User: How does this starting design sit on its target, the bacterial small ribosomal subunit protein uS4?

Target: MALGEKQKLKFIYGVLEKQFRGYYHEAGRRRGITGDIMLQLLETRLDNVCYRLGFGNTRQAARQLVNHGHVLVNGKKVDIASYQVRSGDTIQIGSRASSQQLGLRMLDLTQSVPLQDWLTLDREKMEGTVARLPETEDLDSPVNLQLIVELYSR

Starting binder: QSEWTEEELRVAFEGALDVIERALSGDDDDDDDPFDVPEDDDDAEIDIQEALAILEEFLRQLQ

Expert: Every structure and outcome here is computed, and none has been measured experimentally. The binder has two helices joined by a long acidic loop. Its V19 and I54 rest against the target's F11, while its D47 and E50 form salt bridges with the target's K10. The loop runs past the target's K18 and R21 and lays binder F35 against target Y23.

User: Is predicted binding impaired by E39A?

Expert: No, it's preserved. Binder E39 packs against target K18 and forms a salt bridge with it, whereas alanine only grazes K18 and R21. The bridge seems dispensable, perhaps because exposed charges are well solvated by water anyway. With no gain, the starting design stays.

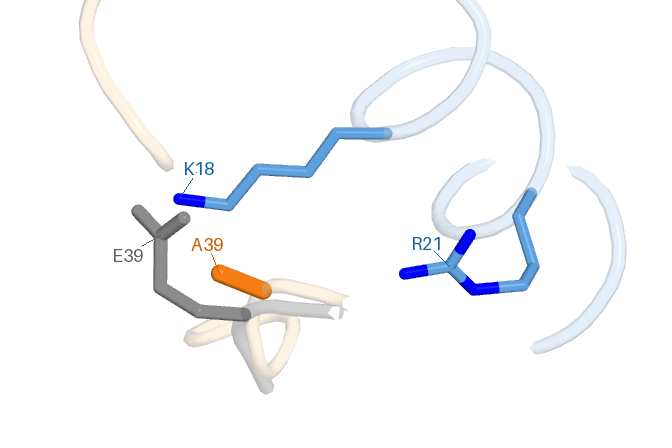
Binder mutation E39A beside target K18 and R21, with the old side chain gray, the new one orange and target residues blue. Only one of the repeated predictions is pictured each time, with dashes for its possible hydrogen bonds; the discussion ignores those that don't recur across predictions.

User: Is V19I+E39A+A53E a gain-of-affinity combination in the model?

Expert: Yes, predicted affinity improves, making this the best design so far. Binder I19 keeps valine's contacts with target F11 and L16, bringing more hydrocarbon to a greasy patch. Binder E53 hydrogen-bonds to target Q7, which alanine hardly reaches, and A39 rests on target K18. Since E39A alone is neutral, the other mutations probably supply the gain, but their shares are unknown.

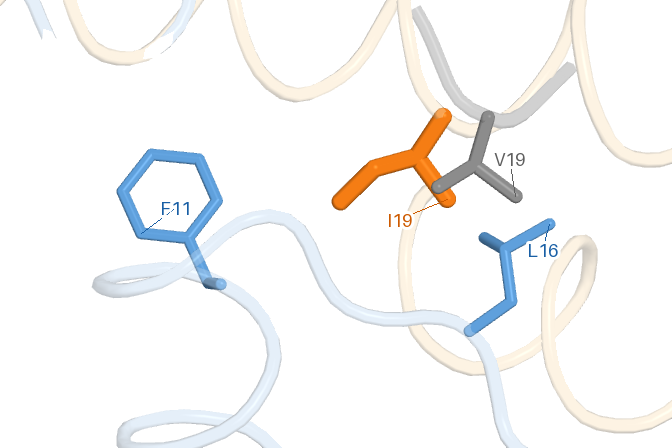
Binder mutation V19I with target F11 and L16.

User: How would E53D change the binder's modelled engagement with the target?

Expert: It weakens predicted engagement, so glutamate stays. Aspartate still hydrogen-bonds to target Q7, though binder E50 loses a backbone hydrogen bond to that residue. The shorter side chain may constrain how the helix sits, and aspartate favors helices less, but the contacts don't settle the cause.

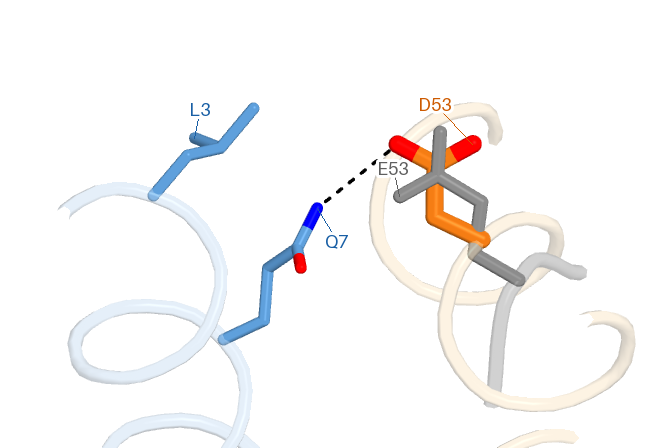
Binder mutation E53D with target L3 and Q7.

User: Describe the change in predicted affinity from E14R+F35M+E50Q+E53F.

Expert: Predicted affinity falls sharply, and no reliable binding pose emerges. In the best design so far, binder E50 pairs with target K6 and K10, E53 bonds to target Q7, and F35 lies on target Y23 and E26, while E14 is peripheral. Removing acids and adding arginine plausibly suits this basic surface poorly, though no single mutation can be blamed.

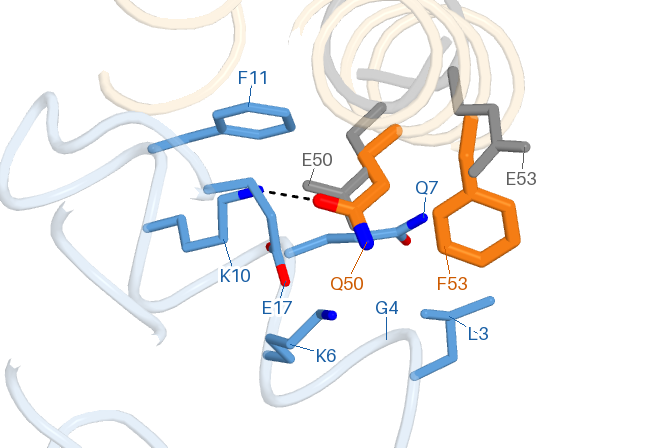
Binder mutations E50Q and E53F near target K6, Q7, K10 and F11.

User: Would G15N help or hurt the predicted interaction?

Expert: It helps, and becomes part of the best design so far. Binder G15 has no side chain and only brushes target F11 and Q60. Asparagine hydrogen-bonds to the backbone of target F11 and I12 and packs against target G14. Its amide appears well suited to the backbone groups exposed where a target helix ends.

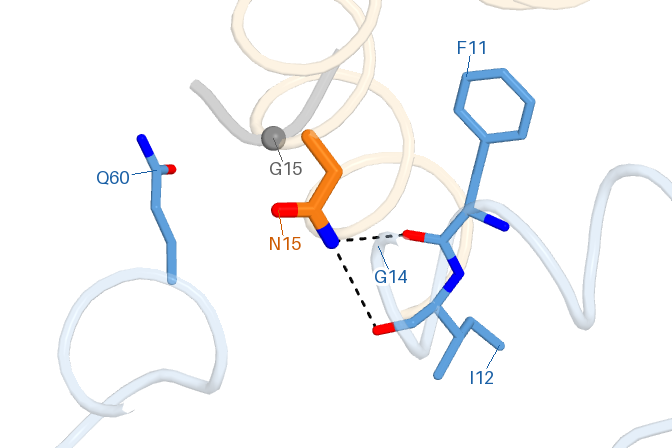
Binder mutation G15N with target F11, I12, G14 and Q60.

User: Where does S2R+E3Y+D18S+I54W stand against the best design so far in predicted binding?

Expert: Far behind. Binder S2 and E3 hydrogen-bond to target E5 and K8, respectively, but R2 moves to target P142 and Y3 finds no lasting partner. Binder S18 largely lets go of target Q60, and W54 keeps target F11 but loses L3. Binder E8 also stops packing on target K8, so a dislodged N-terminus may be part of the cost.

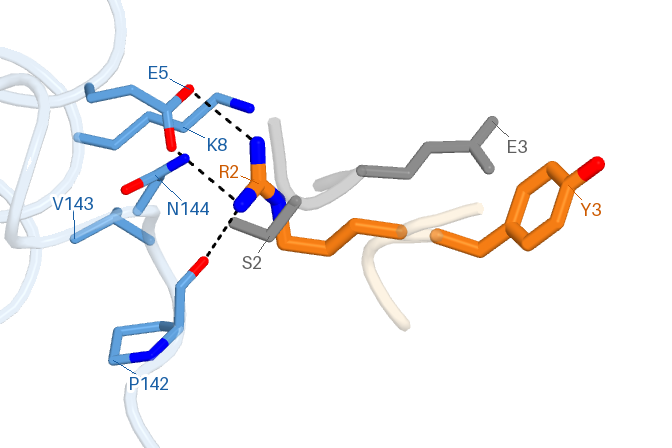
Binder mutations S2R and E3Y near target E5, K8 and P142, with the old binder laid onto the new pose.

User: Does E3A+D32N+P38H+D47Y impair binding in the prediction?

Expert: Yes, severely, and the model cannot place the binder with confidence. Before the change, binder D47 pairs with target K10 and hydrogen-bonds to the backbone of target E17, while binder E3, D32 and P38 make backbone hydrogen bonds to target K8, S82 and R21. Swapping that compact acid for a bulky tyrosine is a plausible cause, but it isn't tested alone.

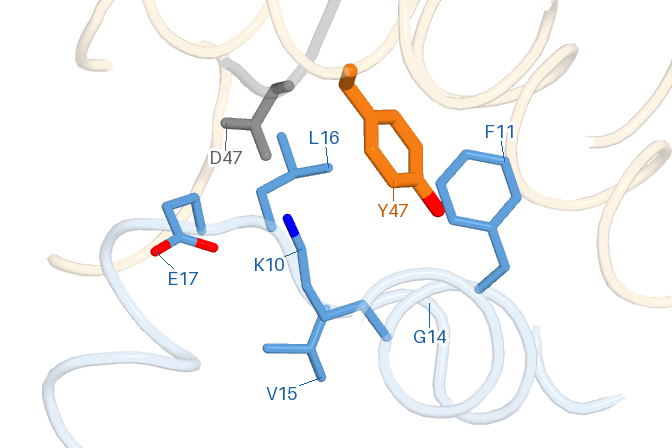
Binder mutation D47Y near target K10, L16 and E17.

User: Does E14K+I19E+E50R bring a predicted gain in affinity?

Expert: No, it greatly reduces predicted affinity and leaves no trustworthy pose. I19E puts a charge where the binder meets the target's hydrophobic F11 and L16, and E50R puts a positive group where an acid pairs with target K6 and K10. Either could be costly. Binder E14 only skims target Q60, so its role is less clear.

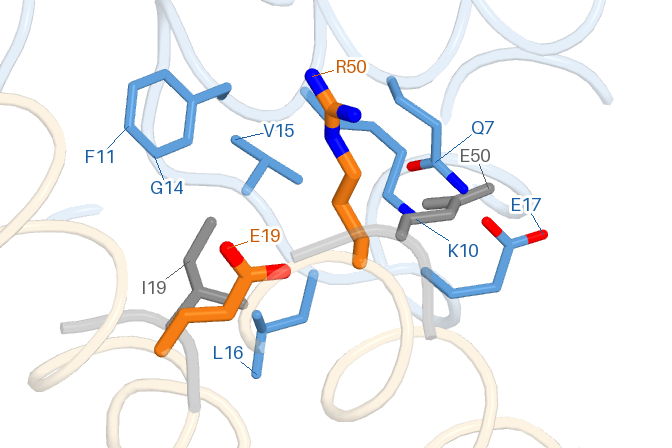
Binder mutations E50R and I19E near target K10, F11 and L16.

User: What would D33Y do to modelled engagement?

Expert: It leaves predicted engagement about the same and isn't kept. Binder D33 forms a salt bridge with target K18. Tyrosine instead packs against target Q19 and Y23 and hydrogen-bonds to their backbone, while binder V37 loses a backbone bond to K18. The gains and losses seem to cancel.

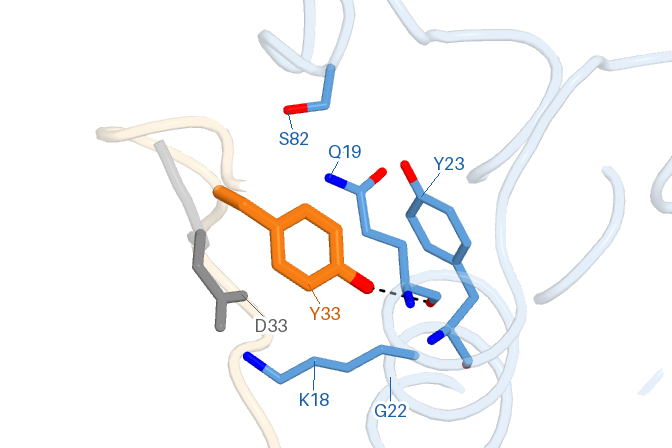
Binder mutation D33Y with target K18, Q19 and Y23.

User: How does predicted affinity respond to E14D+D33E+E50L+I54L?

Expert: It falls steeply. Binder L50 still touches target F11 but cannot make glutamate's salt bridges to target K6 and K10. Binder E33 touches target K18 without the former bridge, L54 keeps target F11 but loses L3, and D14 stays marginal. The loss of charge at binder position 50 is a likely contributor, though it isn't isolated.

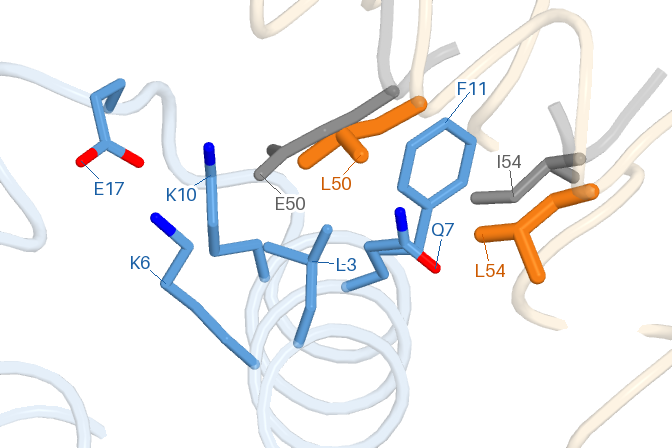
Binder mutations E50L and I54L near target L3, K6, K10 and F11.

User: Is D27R+D28E+D31F+I54L expected to help or hurt?

Expert: It hurts predicted binding. Binder F31 settles on target I80, which aspartate scarcely contacts, but R27 and E28 hold on to nothing. Binder L54 keeps target F11 and trades L3 for Q7, while binder W4 loses both L3 and Q7. Altered helix packing or a less acidic loop could be responsible.

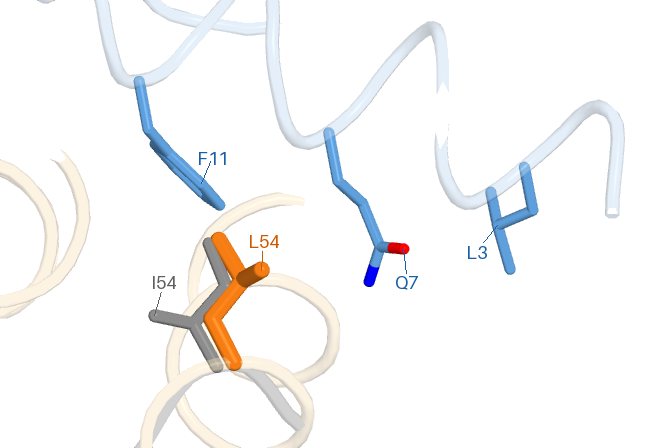
Binder mutation I54L with target L3, Q7 and F11.

User: How does S2V compare with the best design so far in predicted binding?

Expert: It comes out ahead and is carried forward. Binder S2 hydrogen-bonds to target E5, whereas valine packs against target G4, E5 and K8. Binder A12 also gains contact with target F11, although binder W4 and E50 give up some contacts around target Q7. A small nonpolar group lying along the target helix seems worth more than serine's exposed hydrogen bonds.

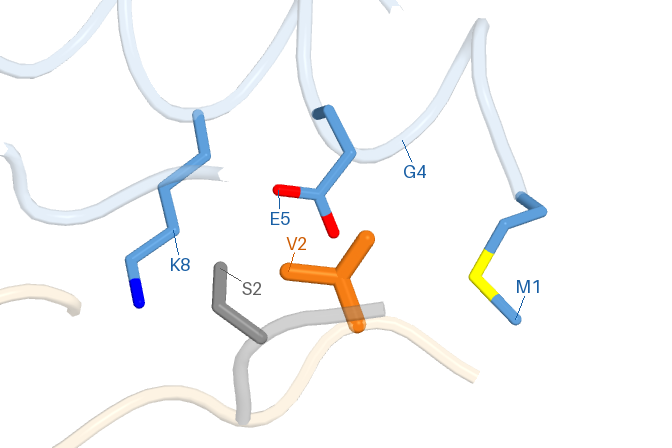
Binder mutation S2V with target G4, E5 and K8, with the old binder laid onto the new pose.

User: Is modelled binding impaired by E8Q+D30K+D31E?

Expert: Yes, it's impaired. Binder E8 forms a salt bridge with target K8 and packs on K8 and I12, but glutamine barely reaches them, and binder V2 slips off target G4 and K8. In the loop, binder K30 swaps a bridge with target R63 for one with D79, and E31 pairs with target R45 and R63. Those new pairs apparently don't offset the losses.

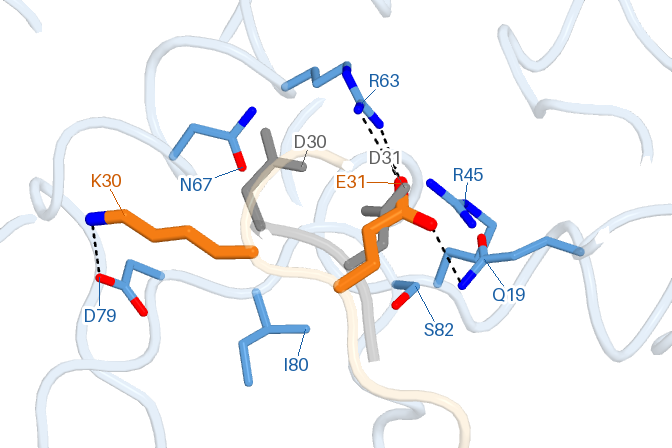
Binder mutations D31E and D30K near target Q19, R45, R63 and D79.

User: Is A51P predicted to be a gain-of-affinity substitution?

Expert: No, predicted affinity drops drastically, with no dependable pose. Binder A51 sits within the second helix, against target F11. Proline lacks the backbone NH that a helix needs for hydrogen bonding, so it probably distorts the segment presenting binder D47, E50 and I54.

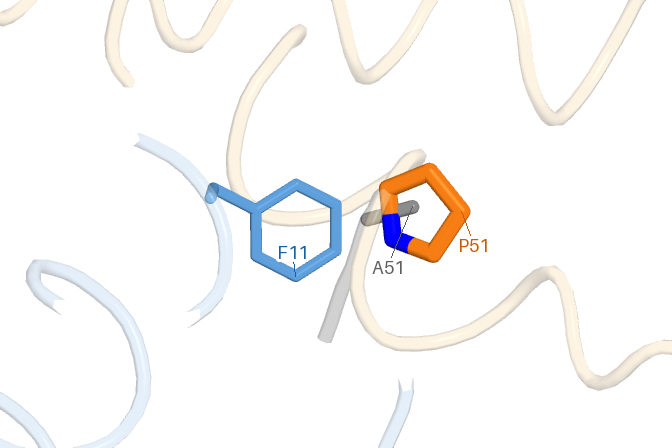
Binder mutation A51P with target F11.

User: How would W4E+E50F+I54L alter modelled engagement?

Expert: It weakens predicted engagement so much that no convincing pose remains. The mutations remove the binder tryptophan lying on target K8, strip the acid from target K6 and K10, and reshape a contact with target F11. Their effects can't be separated, but this fits the poor showing of the other designs that replace binder E50.

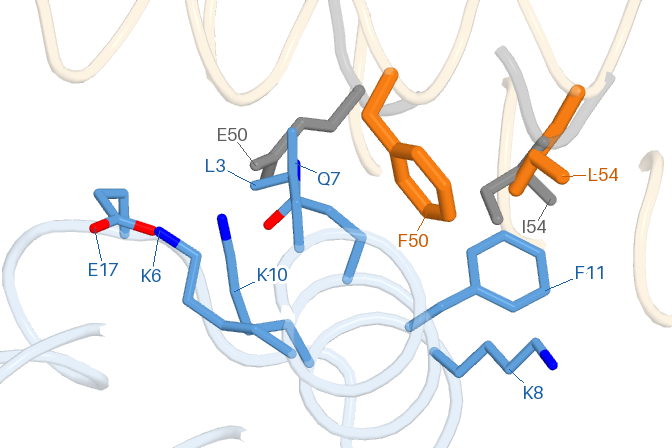
Binder mutations E50F and I54L near target K6, K10 and F11.

User: What happens to predicted affinity with E3H+V11I+D36A+D40E?

Expert: Predicted affinity rises, and these mutations are kept. Binder D40 hardly reaches target R21, while the longer glutamate packs against it and forms a salt bridge. Binder H3 retains the backbone bond to target K8, I11 stays on target I12, and A36, like the aspartate before it, has no steady partner. Binder F35 also gains target L41 and Q84. The new bridge is an appealing explanation, but the credit belongs to the group.

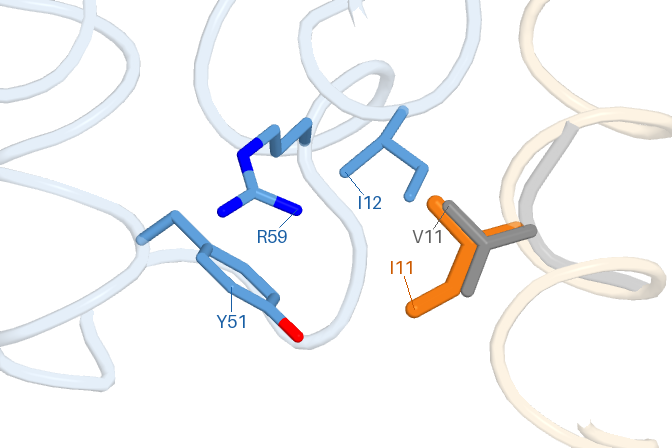
Binder mutation V11I with target I12, Y51 and R59.

User: Which design is best overall, and what does this target want from a binder?

Expert: The best carries S2V+E3H+V11I+G15N+V19I+D36A+E39A+D40E+A53E. Its predicted binding is far better than the starting design's, and its interface is modelled with confidence.

Final binder: QVHWTEEELRIAFENALDIIERALSGDDDDDDDPFAVPAEDDDAEIDIQEALEILEEFLRQLQ

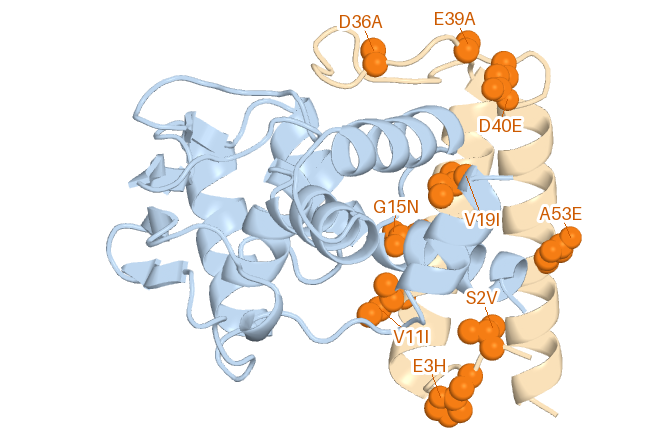
The whole final complex, with the target pale blue, the binder pale orange and side chains that differ from the start as orange spheres.

The predictions favor nonpolar side chains around the target's F11, I12 and L16, supplied by binder I11, A12, A16, I19, A51 and I54. Around that patch they favor acids facing the target's basic residues: binder E8 at K8, D47 at K10, E50 at K6 and K10, and E40 and D43 at R21. Binder W4 on target K8 and F35 on target Y23 add aromatic packing.

Single mutations give the clearest evidence, favoring valine over serine at binder position 2, asparagine at 15 to bond with the target backbone, and glutamate over aspartate at 53, facing target Q7. Binder positions 33 and 39 tolerate losing their acids.

The predictions argue against proline at binder position 51. Less firmly, because these changes only appear in combinations, they also argue against a charge at 19, replacing I54, and removing the acids at 8, 47 or 50.